Interviewer: How does a nanobody grip a surface where helices, strands and loops meet, mixing greasy side chains with charged ones? The target is a pyridoxamine 5'-phosphate oxidase putative domain-containing protein from Desulfomicrobiaceae.

Its sequence is: MSDFVDTDVRTRALALMGAERSAVLALCHEGRPRCFQMAVALEAEGRRVYLATSQDSSKYSMLLACPWVCLFFSTARNRDSDPQHAATLEVQGVIEPVAGAHKLQARQLLVARHGALEQFLCNPGTRILAVRMTRLVLTERFQQVAVLDVDS

The starting nanobody is: QVQLVESGGGLVQAGGSLRLSCAASESISSFFSMGWFRQAPGPEREFVATIELETGGTYYRNSVKGRFTISRDNAKNTVYLQMNNMKPEDTAVYYCAARHFYWDSSSRNPYYWGQGTQVTVSS

A model of the two together, with the target as the first chain:
Amino acid sequence: MSDFVDTDVRTRALALMGAERSAVLALCHEGRPRCFQMAVALEAEGRRVYLATSQDSSKYSMLLACPWVCLFFSTARNRDSDPQHAATLEVQGVIEPVAGAHKLQARQLLVARHGALEQFLCNPGTRILAVRMTRLVLTERFQQVAVLDVDS
Amino acid sequence: QVQLVESGGGLVQAGGSLRLSCAASESISSFFSMGWFRQAPGPEREFVATIELETGGTYYRNSVKGRFTISRDNAKNTVYLQMNNMKPEDTAVYYCAARHFYWDSSSRNPYYWGQGTQVTVSS
């Protein structure tokens, strides 16, 4: 039973991440939560989510200080029916720097999803980061919660 | 296998200065970053400072900006933390931390840690 649900959970979570082009990045800064809207792109193998920020941004320094993060995806569009019908996905993970051939691949995925970001992603001060997923919490249809631990 | 060895801890009076050193067993230019965390009595290590080793970019906890400076000497494979105008709330065990790239890694631990060095600030 749980193995079947876990397989379905992964497939549905990846589908949600493929459909939602942005997410809220949650992080902990000096013992307090902070949240930021981020343009994101899912890695082809489905193990990582890419994002980018300026090396000068406050969020970059916060991520260097504490690499444990959460990405939150939602299908809600501020409608009365959302509590019954919208889905949310909490992606718990660890920030990783991205270098070499993986940086080129991550940039290509981000540009493909977010064409307007092309110039920003080419700036030398722009840092591309990955969230390596460790746990997925999918909530669907009025409090139907499913949890998947990703090999950590 | 990376080893980090801290030195320079000790007792200092409020307003005084200390310099911590962290020597690495291999070239520090191979790491993404090196830095310092501290732990006072309580459950959590808190971030103090880090330096990106490719760019030299430095980043600090707000409460230490202007008082602490992180630097490196690539030839000595060493990162330093210069701590000026020290306050009793700076009292903690200070840990050196190094961070590798994880883009091909299966490692669960993003940091290599030193053993820690005690810093005590008396009034």

Designer: It has to match both shape and chemistry. The structures and outcomes here are all computed, and none is measured. Numbering runs sequentially along each chain, without an antibody scheme. Every mutation is in the binder, and each variant is compared with the template, the best design so far.

Interviewer: Take Y59M with D104M. Tyr59 in CDR2 rests against target Tyr60, Ser61 and Leu64, while Asp104 in CDR3 has no steady partner. Would this variant bind less well?

Designer: Yes, far less well, by prediction. No reliable pose emerges, so new contacts can't be read. Methionine may be a poor substitute for a flat ring against that helix, though D104M could contribute.

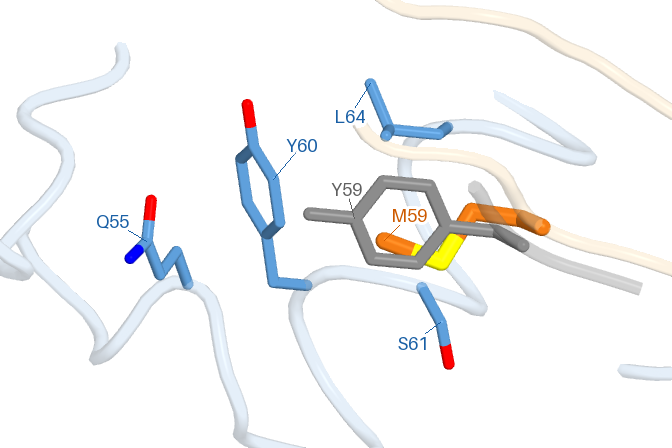
Y59M beside target Gln55, Tyr60, Ser61 and Leu64, with the old side chain gray, the new one orange and target residues blue. Dashes in these pictures mark polar contacts in a single prediction; the text follows the consensus of the predictions, so the two can differ.

Interviewer: In CDR3, Phe101 lies against target Pro97 and Ala99, and Trp103 against target His102. Do F101R and W103L leave the target bound more firmly?

Designer: No, less firmly in the model. Arg101 only grazes the same pair, and Leu103 brushes target Arg48 and Glu96. Binder Arg61 gains a salt bridge to target Glu30 as binder Asn62 loses its hydrogen bond there. Giving up both aromatic surfaces probably costs packing.

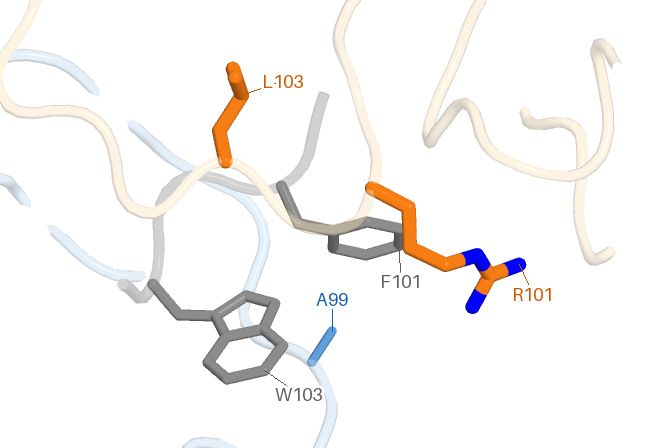
F101R and W103L near target Ala99, with the old binder laid onto the new pose.

Interviewer: Gly57 in CDR2 has no steady contact, and Ser107 in CDR3 makes a backbone hydrogen bond to target Arg132. Would G57S with S107R count as affinity-maturing?

Designer: Yes, predicted affinity improves, and this becomes the template. Ser57 hydrogen-bonds to target Gln55, while Arg107 finds no lasting partner. Binder Arg61 again bridges to target Glu30, replacing the bond from binder Asn62, and binder Tyr111 leaves target Trp68. The new polar contacts may help, but neither mutation can be credited alone.

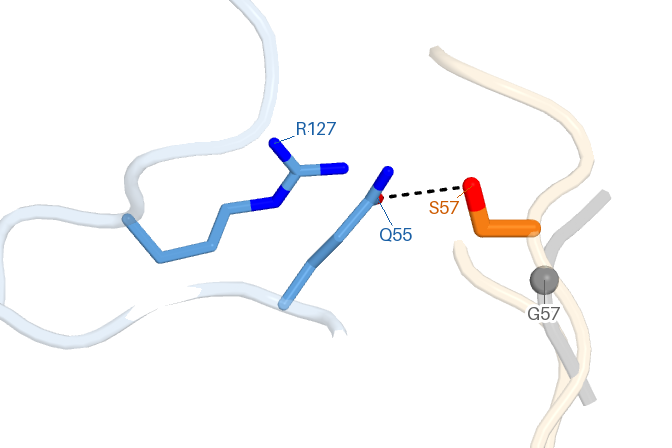
G57S beside target Gln55 and Arg127.

Interviewer: What about F32I with Y102F? Phe32 in CDR1 contacts target Leu64 and Pro97, and Tyr102 in CDR3 skims target Glu96. Is binding weaker?

Designer: Yes, it is predicted to be far weaker, with no trustworthy pose. I suspect isoleucine cannot span those two nonpolar residues as the ring does, but the lost hydroxyl at 102 may matter too.

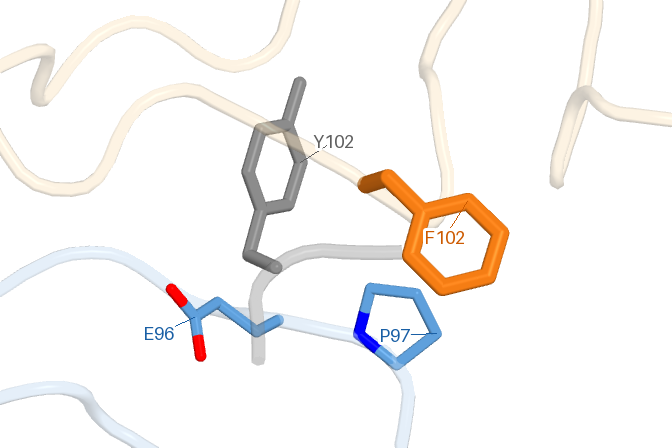
Y102F near target Glu96 and Pro97, with the variant laid onto the earlier design's pose.

Interviewer: Thr50 in CDR2 sits against target Leu64, and Arg108 in CDR3 just reaches target Trp68. I'm curious whether T50I with R108K gives a firmer hold.

Designer: Yes, a firmer one as modelled, so both carry forward into the template. Ile50 and Lys108 keep the same partners, so the contacts alone don't explain it. Plausibly an entirely nonpolar side chain suits a leucine better than threonine does, although R108K isn't tested separately.

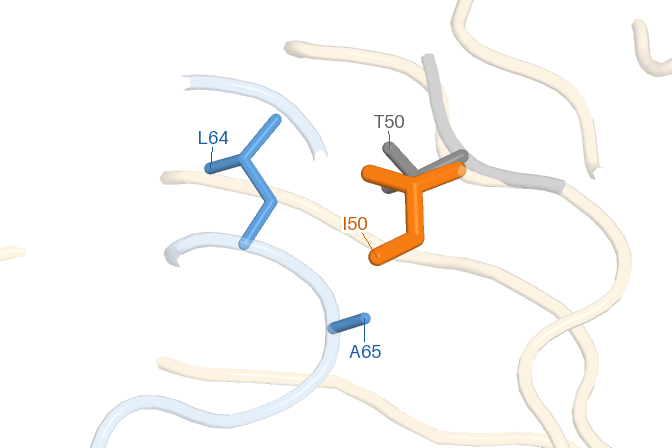
T50I beside target Leu64 and Ala65.

Interviewer: In CDR3, Arg99 hydrogen-bonds to the backbone of target Ile95, and His100 has no regular contact. Do R99M and H100A mature affinity?

Designer: No, computed affinity erodes sharply. Met99 settles against target Pro97, which Ala100 grazes. Binder Tyr59 gains a hydrogen bond to target Gln55, but binder Trp103 loses its contact with target Thr134. Methionine cannot replace arginine's bond, and His100 might also support the loop's shape.

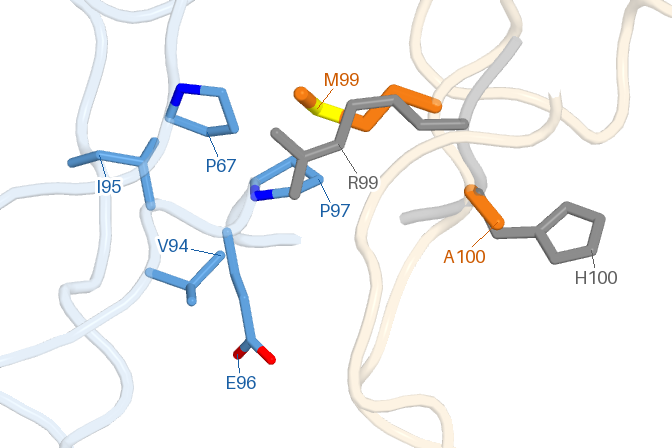
R99M and H100A beside target Pro67, Val94, Ile95, Glu96 and Pro97.

Interviewer: Further along CDR3, Ser106 has no steady partner and Asn109 brushes target Trp68. Would S106D with N109G bind less well?

Designer: Yes, less well in the prediction. Asp106 is still unpartnered and Gly109 still brushes that tryptophan, so the contacts offer no explanation.

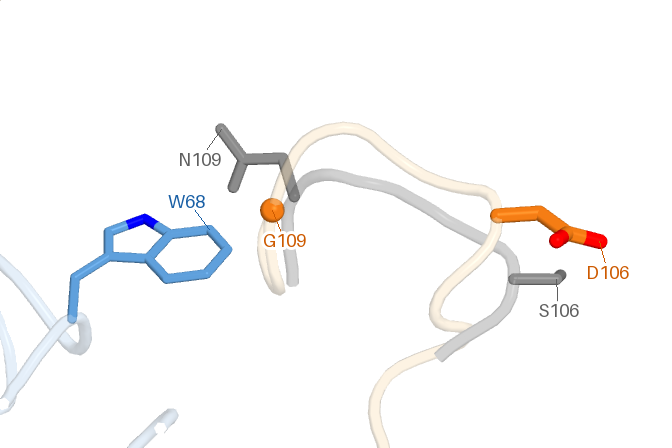
S106D and N109G near target Trp68.

Interviewer: Consider Y59Q with Y111L. Tyr59 still covers target Tyr60, Ser61 and Leu64. Tyr111 in CDR3 leans on target Pro67 and hydrogen-bonds to the backbone of target Leu64. Is the target held more firmly?

Designer: No, the expected hold is much looser, and no dependable pose is found. Two rings disappear, and leucine has no hydroxyl to offer the backbone. Either loss could be responsible.

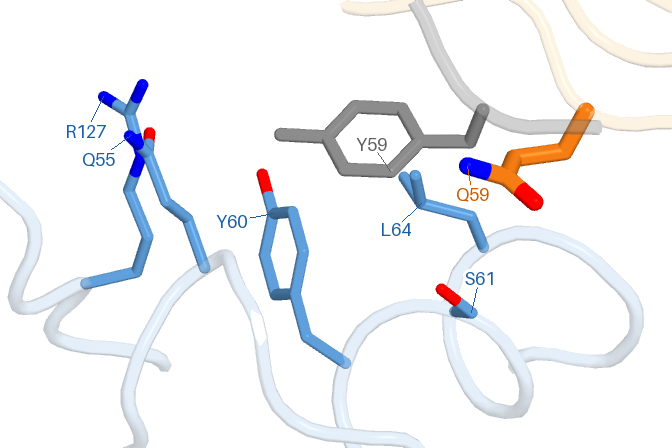
Y59Q beside target Gln55, Tyr60, Ser61, Leu64 and Arg127.

Interviewer: Suppose R99M comes with Y102I. Arg99 has its bond to target Ile95, and Tyr102 now skims target His102. Is that an affinity-maturing change?

Designer: No, modelled affinity falls. Met99 touches target Pro67 and Pro97 without the bond, and Ile102 has no steady contact. Binder Phe32, Tyr59 and Trp103 lose target Leu64, Ser61 and Trp68, respectively. Arginine may help seat the wider interface.

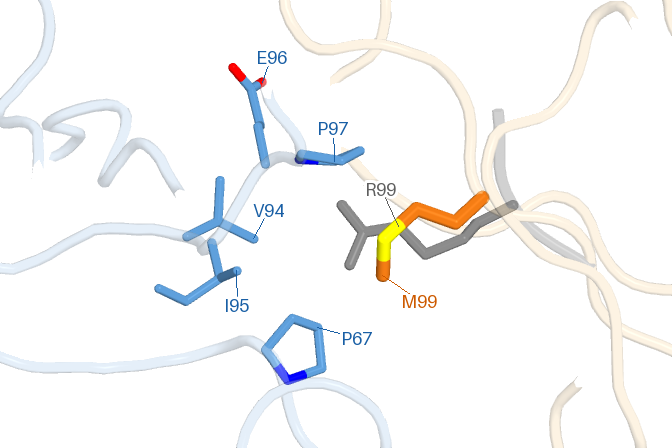
R99M beside target Pro67, Val94, Ile95, Glu96 and Pro97.

Interviewer: And Y102I with N109G, where the old residues only lightly touch target His102 and Trp68? Would that bind less well?

Designer: No, about as well by prediction, and the template stays. Ile102 grazes target Arg48, Glu96 and Arg132, Gly109 grazes target Trp68, and binder Trp103 adds a backbone hydrogen bond to target Glu96. This tolerance suggests that R99M and S106D were the costly partners in the earlier pairings, though effects need not add up simply.

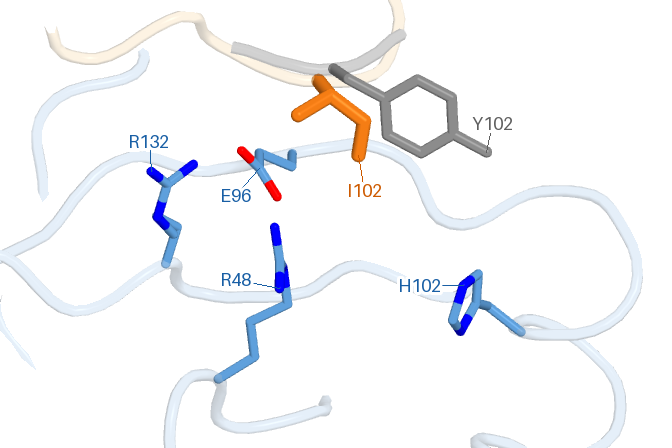
Y102I near target Arg48, Glu96, His102 and Arg132.

Interviewer: Arg99 and Tyr111 bond to the target backbone at Ile95 and Leu64, respectively, and Tyr111 also meets target Pro67. Do R99Y and Y111F tighten the grip?

Designer: No, the predicted grip is far weaker. Both new rings contact target Pro67, and Tyr99 keeps the backbone bond, but Phe111 cannot. Binder Ile50 gains target Ala65, while binder Trp103 loses target Trp68, Val94 and Thr134. A hydrogen bond at 99 seems insufficient, perhaps because a rigid ring there displaces the loop.

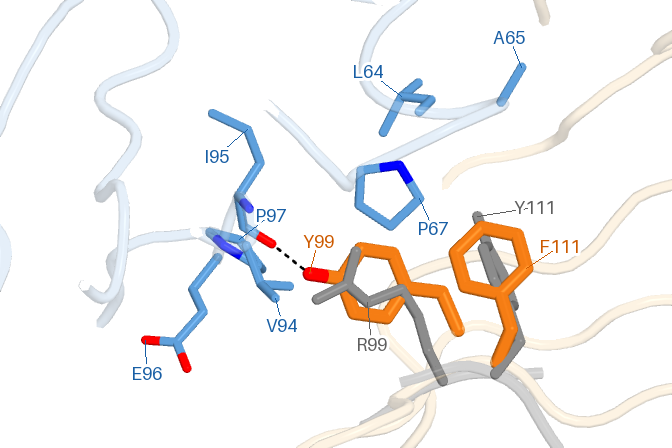
R99Y and Y111F beside target Leu64, Ala65, Pro67, Ile95 and Pro97.

Interviewer: Trp103 in the template lies across target Trp68, Val94 and Thr134, and Arg99 bonds to target Ile95. Would R99I with W103S mature affinity?

Designer: No, computed affinity drops steeply, and the pose shifts. Ile99 meets target Pro97, and Ser103 meets target Ala99. Binder Tyr102 picks up target Glu43, Arg48 and Tyr50, but binder Phe37, Arg61 and Pro110 lose target Ala65, Glu30 and Pro67, respectively. Removing a broad ring and a backbone bond together probably unseats CDR3.

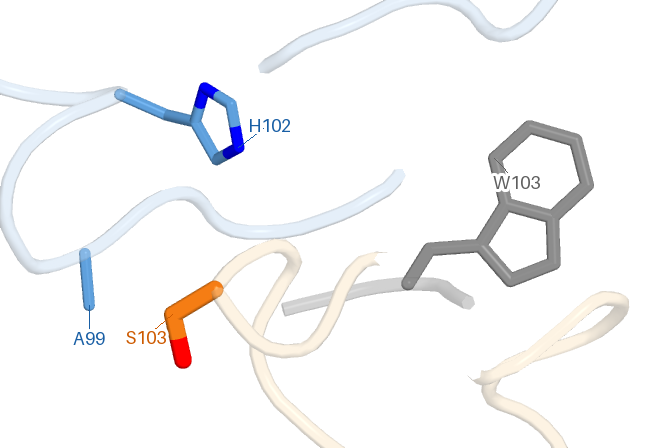
W103S near target Ala99 and His102, with the old binder laid onto the new pose.

Interviewer: In CDR2, Glu52 forms a salt bridge with target Arg127 and both touches and hydrogen-bonds to target Tyr60. Tyr59 rests on target Tyr60, Ser61 and Leu64. Would E52Q with Y59R bind less well?

Designer: Yes, far less well as modelled, with no credible pose. The pair removes a negative charge and adds a positive one near target Arg127, which is likely unfavorable, and it also sacrifices the ring at 59.

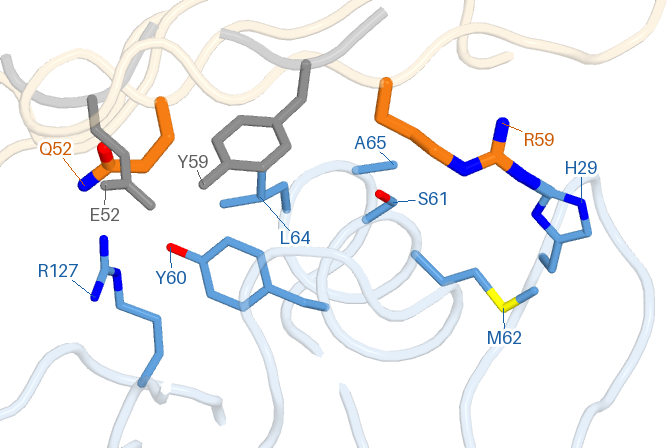
E52Q and Y59R near target Tyr60, Ser61, Leu64 and Arg127.

Interviewer: What of E52I with R99Y, replacing the partners of target Tyr60 and Arg127, and of target Ile95? Is binding firmer?

Designer: No, it is expected to be much weaker. Ile52 contacts target Leu64 and makes neither polar bond. Tyr99 keeps its backbone bond, yet binder Trp103 again loses target Trp68, Val94 and Thr134, supporting the idea that tyrosine disturbs the loop. Binder Tyr59 bonds to the backbone of target Gln55 and binder Tyr111 reaches target Trp68, apparently without compensating.

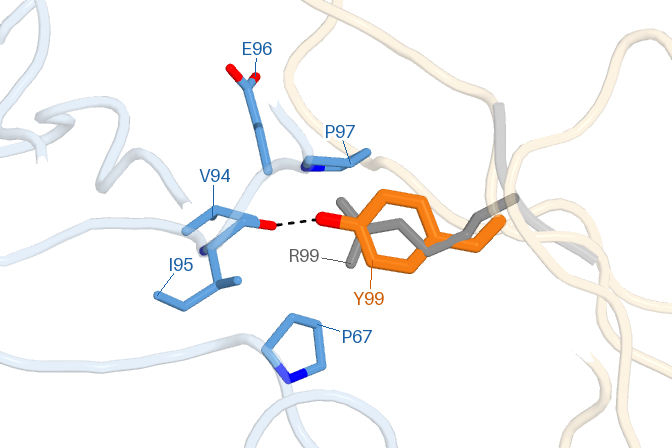
R99Y beside target Pro67, Val94, Ile95, Glu96 and Pro97.

Interviewer: Ile50 sits against target Leu64, and Ser57 now only grazes target Gln55 and Arg127. Would I50F with S57E be affinity-maturing?

Designer: No, predicted affinity erodes badly. Both keep the same partners, and Glu57 forms no salt bridge. Binder Tyr59 gains a hydrogen bond to target Gln55 but loses target Ser61, and binder Glu52 no longer packs against target Tyr60. Phenylalanine may crowd its neighbors, or a second acid may disturb Glu52.

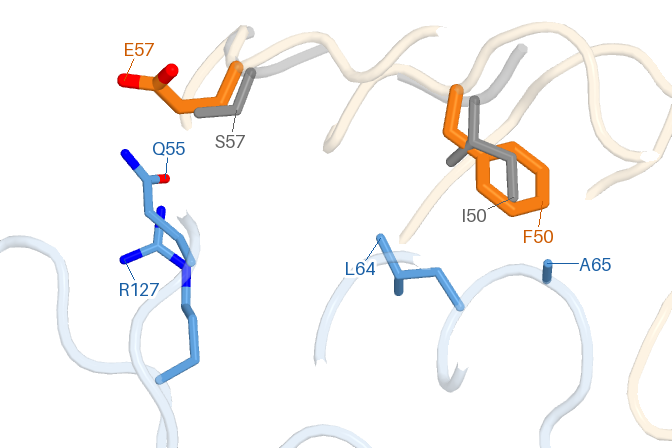
I50F and S57E beside target Gln55, Leu64, Ala65 and Arg127.

Interviewer: Which design comes out best overall?

Designer: The one carrying T50I, G57S, S107R and R108K. It is predicted to bind far better than the start, with moderate confidence in the modelled interface.

Its sequence is: QVQLVESGGGLVQAGGSLRLSCAASESISSFFSMGWFRQAPGPEREFVAIIELETGSTYYRNSVKGRFTISRDNAKNTVYLQMNNMKPEDTAVYYCAARHFYWDSSRKNPYYWGQGTQVTVSS

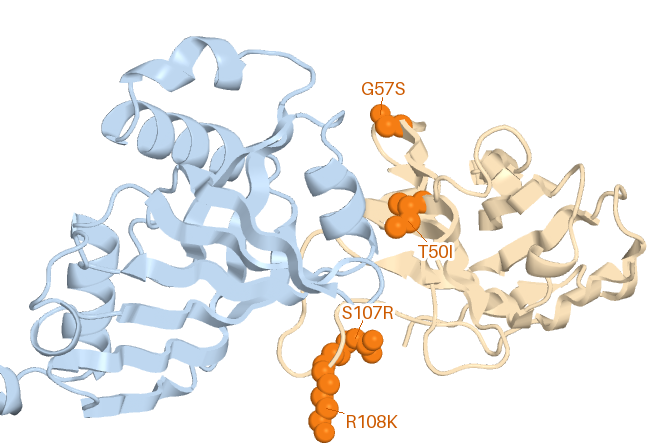
The whole final complex, with the target pale blue, the binder pale orange and side chains that differ from the start as orange spheres.

Interviewer: So what does this target want from a binder?

Designer: The predictions favor nonpolar cover over target Leu64 and Ala65, supplied by binder Phe32, Phe37, Phe47 and Tyr59, with a medium-sized aliphatic residue at 50. In CDR3, they favor Phe101 against target Pro97 and Ala99, Trp103 across target Trp68, Val94 and Thr134, and Pro110 against target Pro67.

Around that packing, they favor an acid at binder position 52 for target Arg127 and Tyr60, and binder Arg61 for target Glu30. Binder Arg99 and Tyr111 supply hydrogen bonds to the target backbone. Binder positions 102 and 109 look more forgiving.

They disfavor replacing the rings at binder positions 32, 59, 101 and 103, neutralizing Glu52, exchanging Arg99 or dropping the hydroxyl of Tyr111. Extra bulk at 50 and acids at 57 or 106 also look risky. Since every variant pairs two mutations, each of these preferences remains an inference.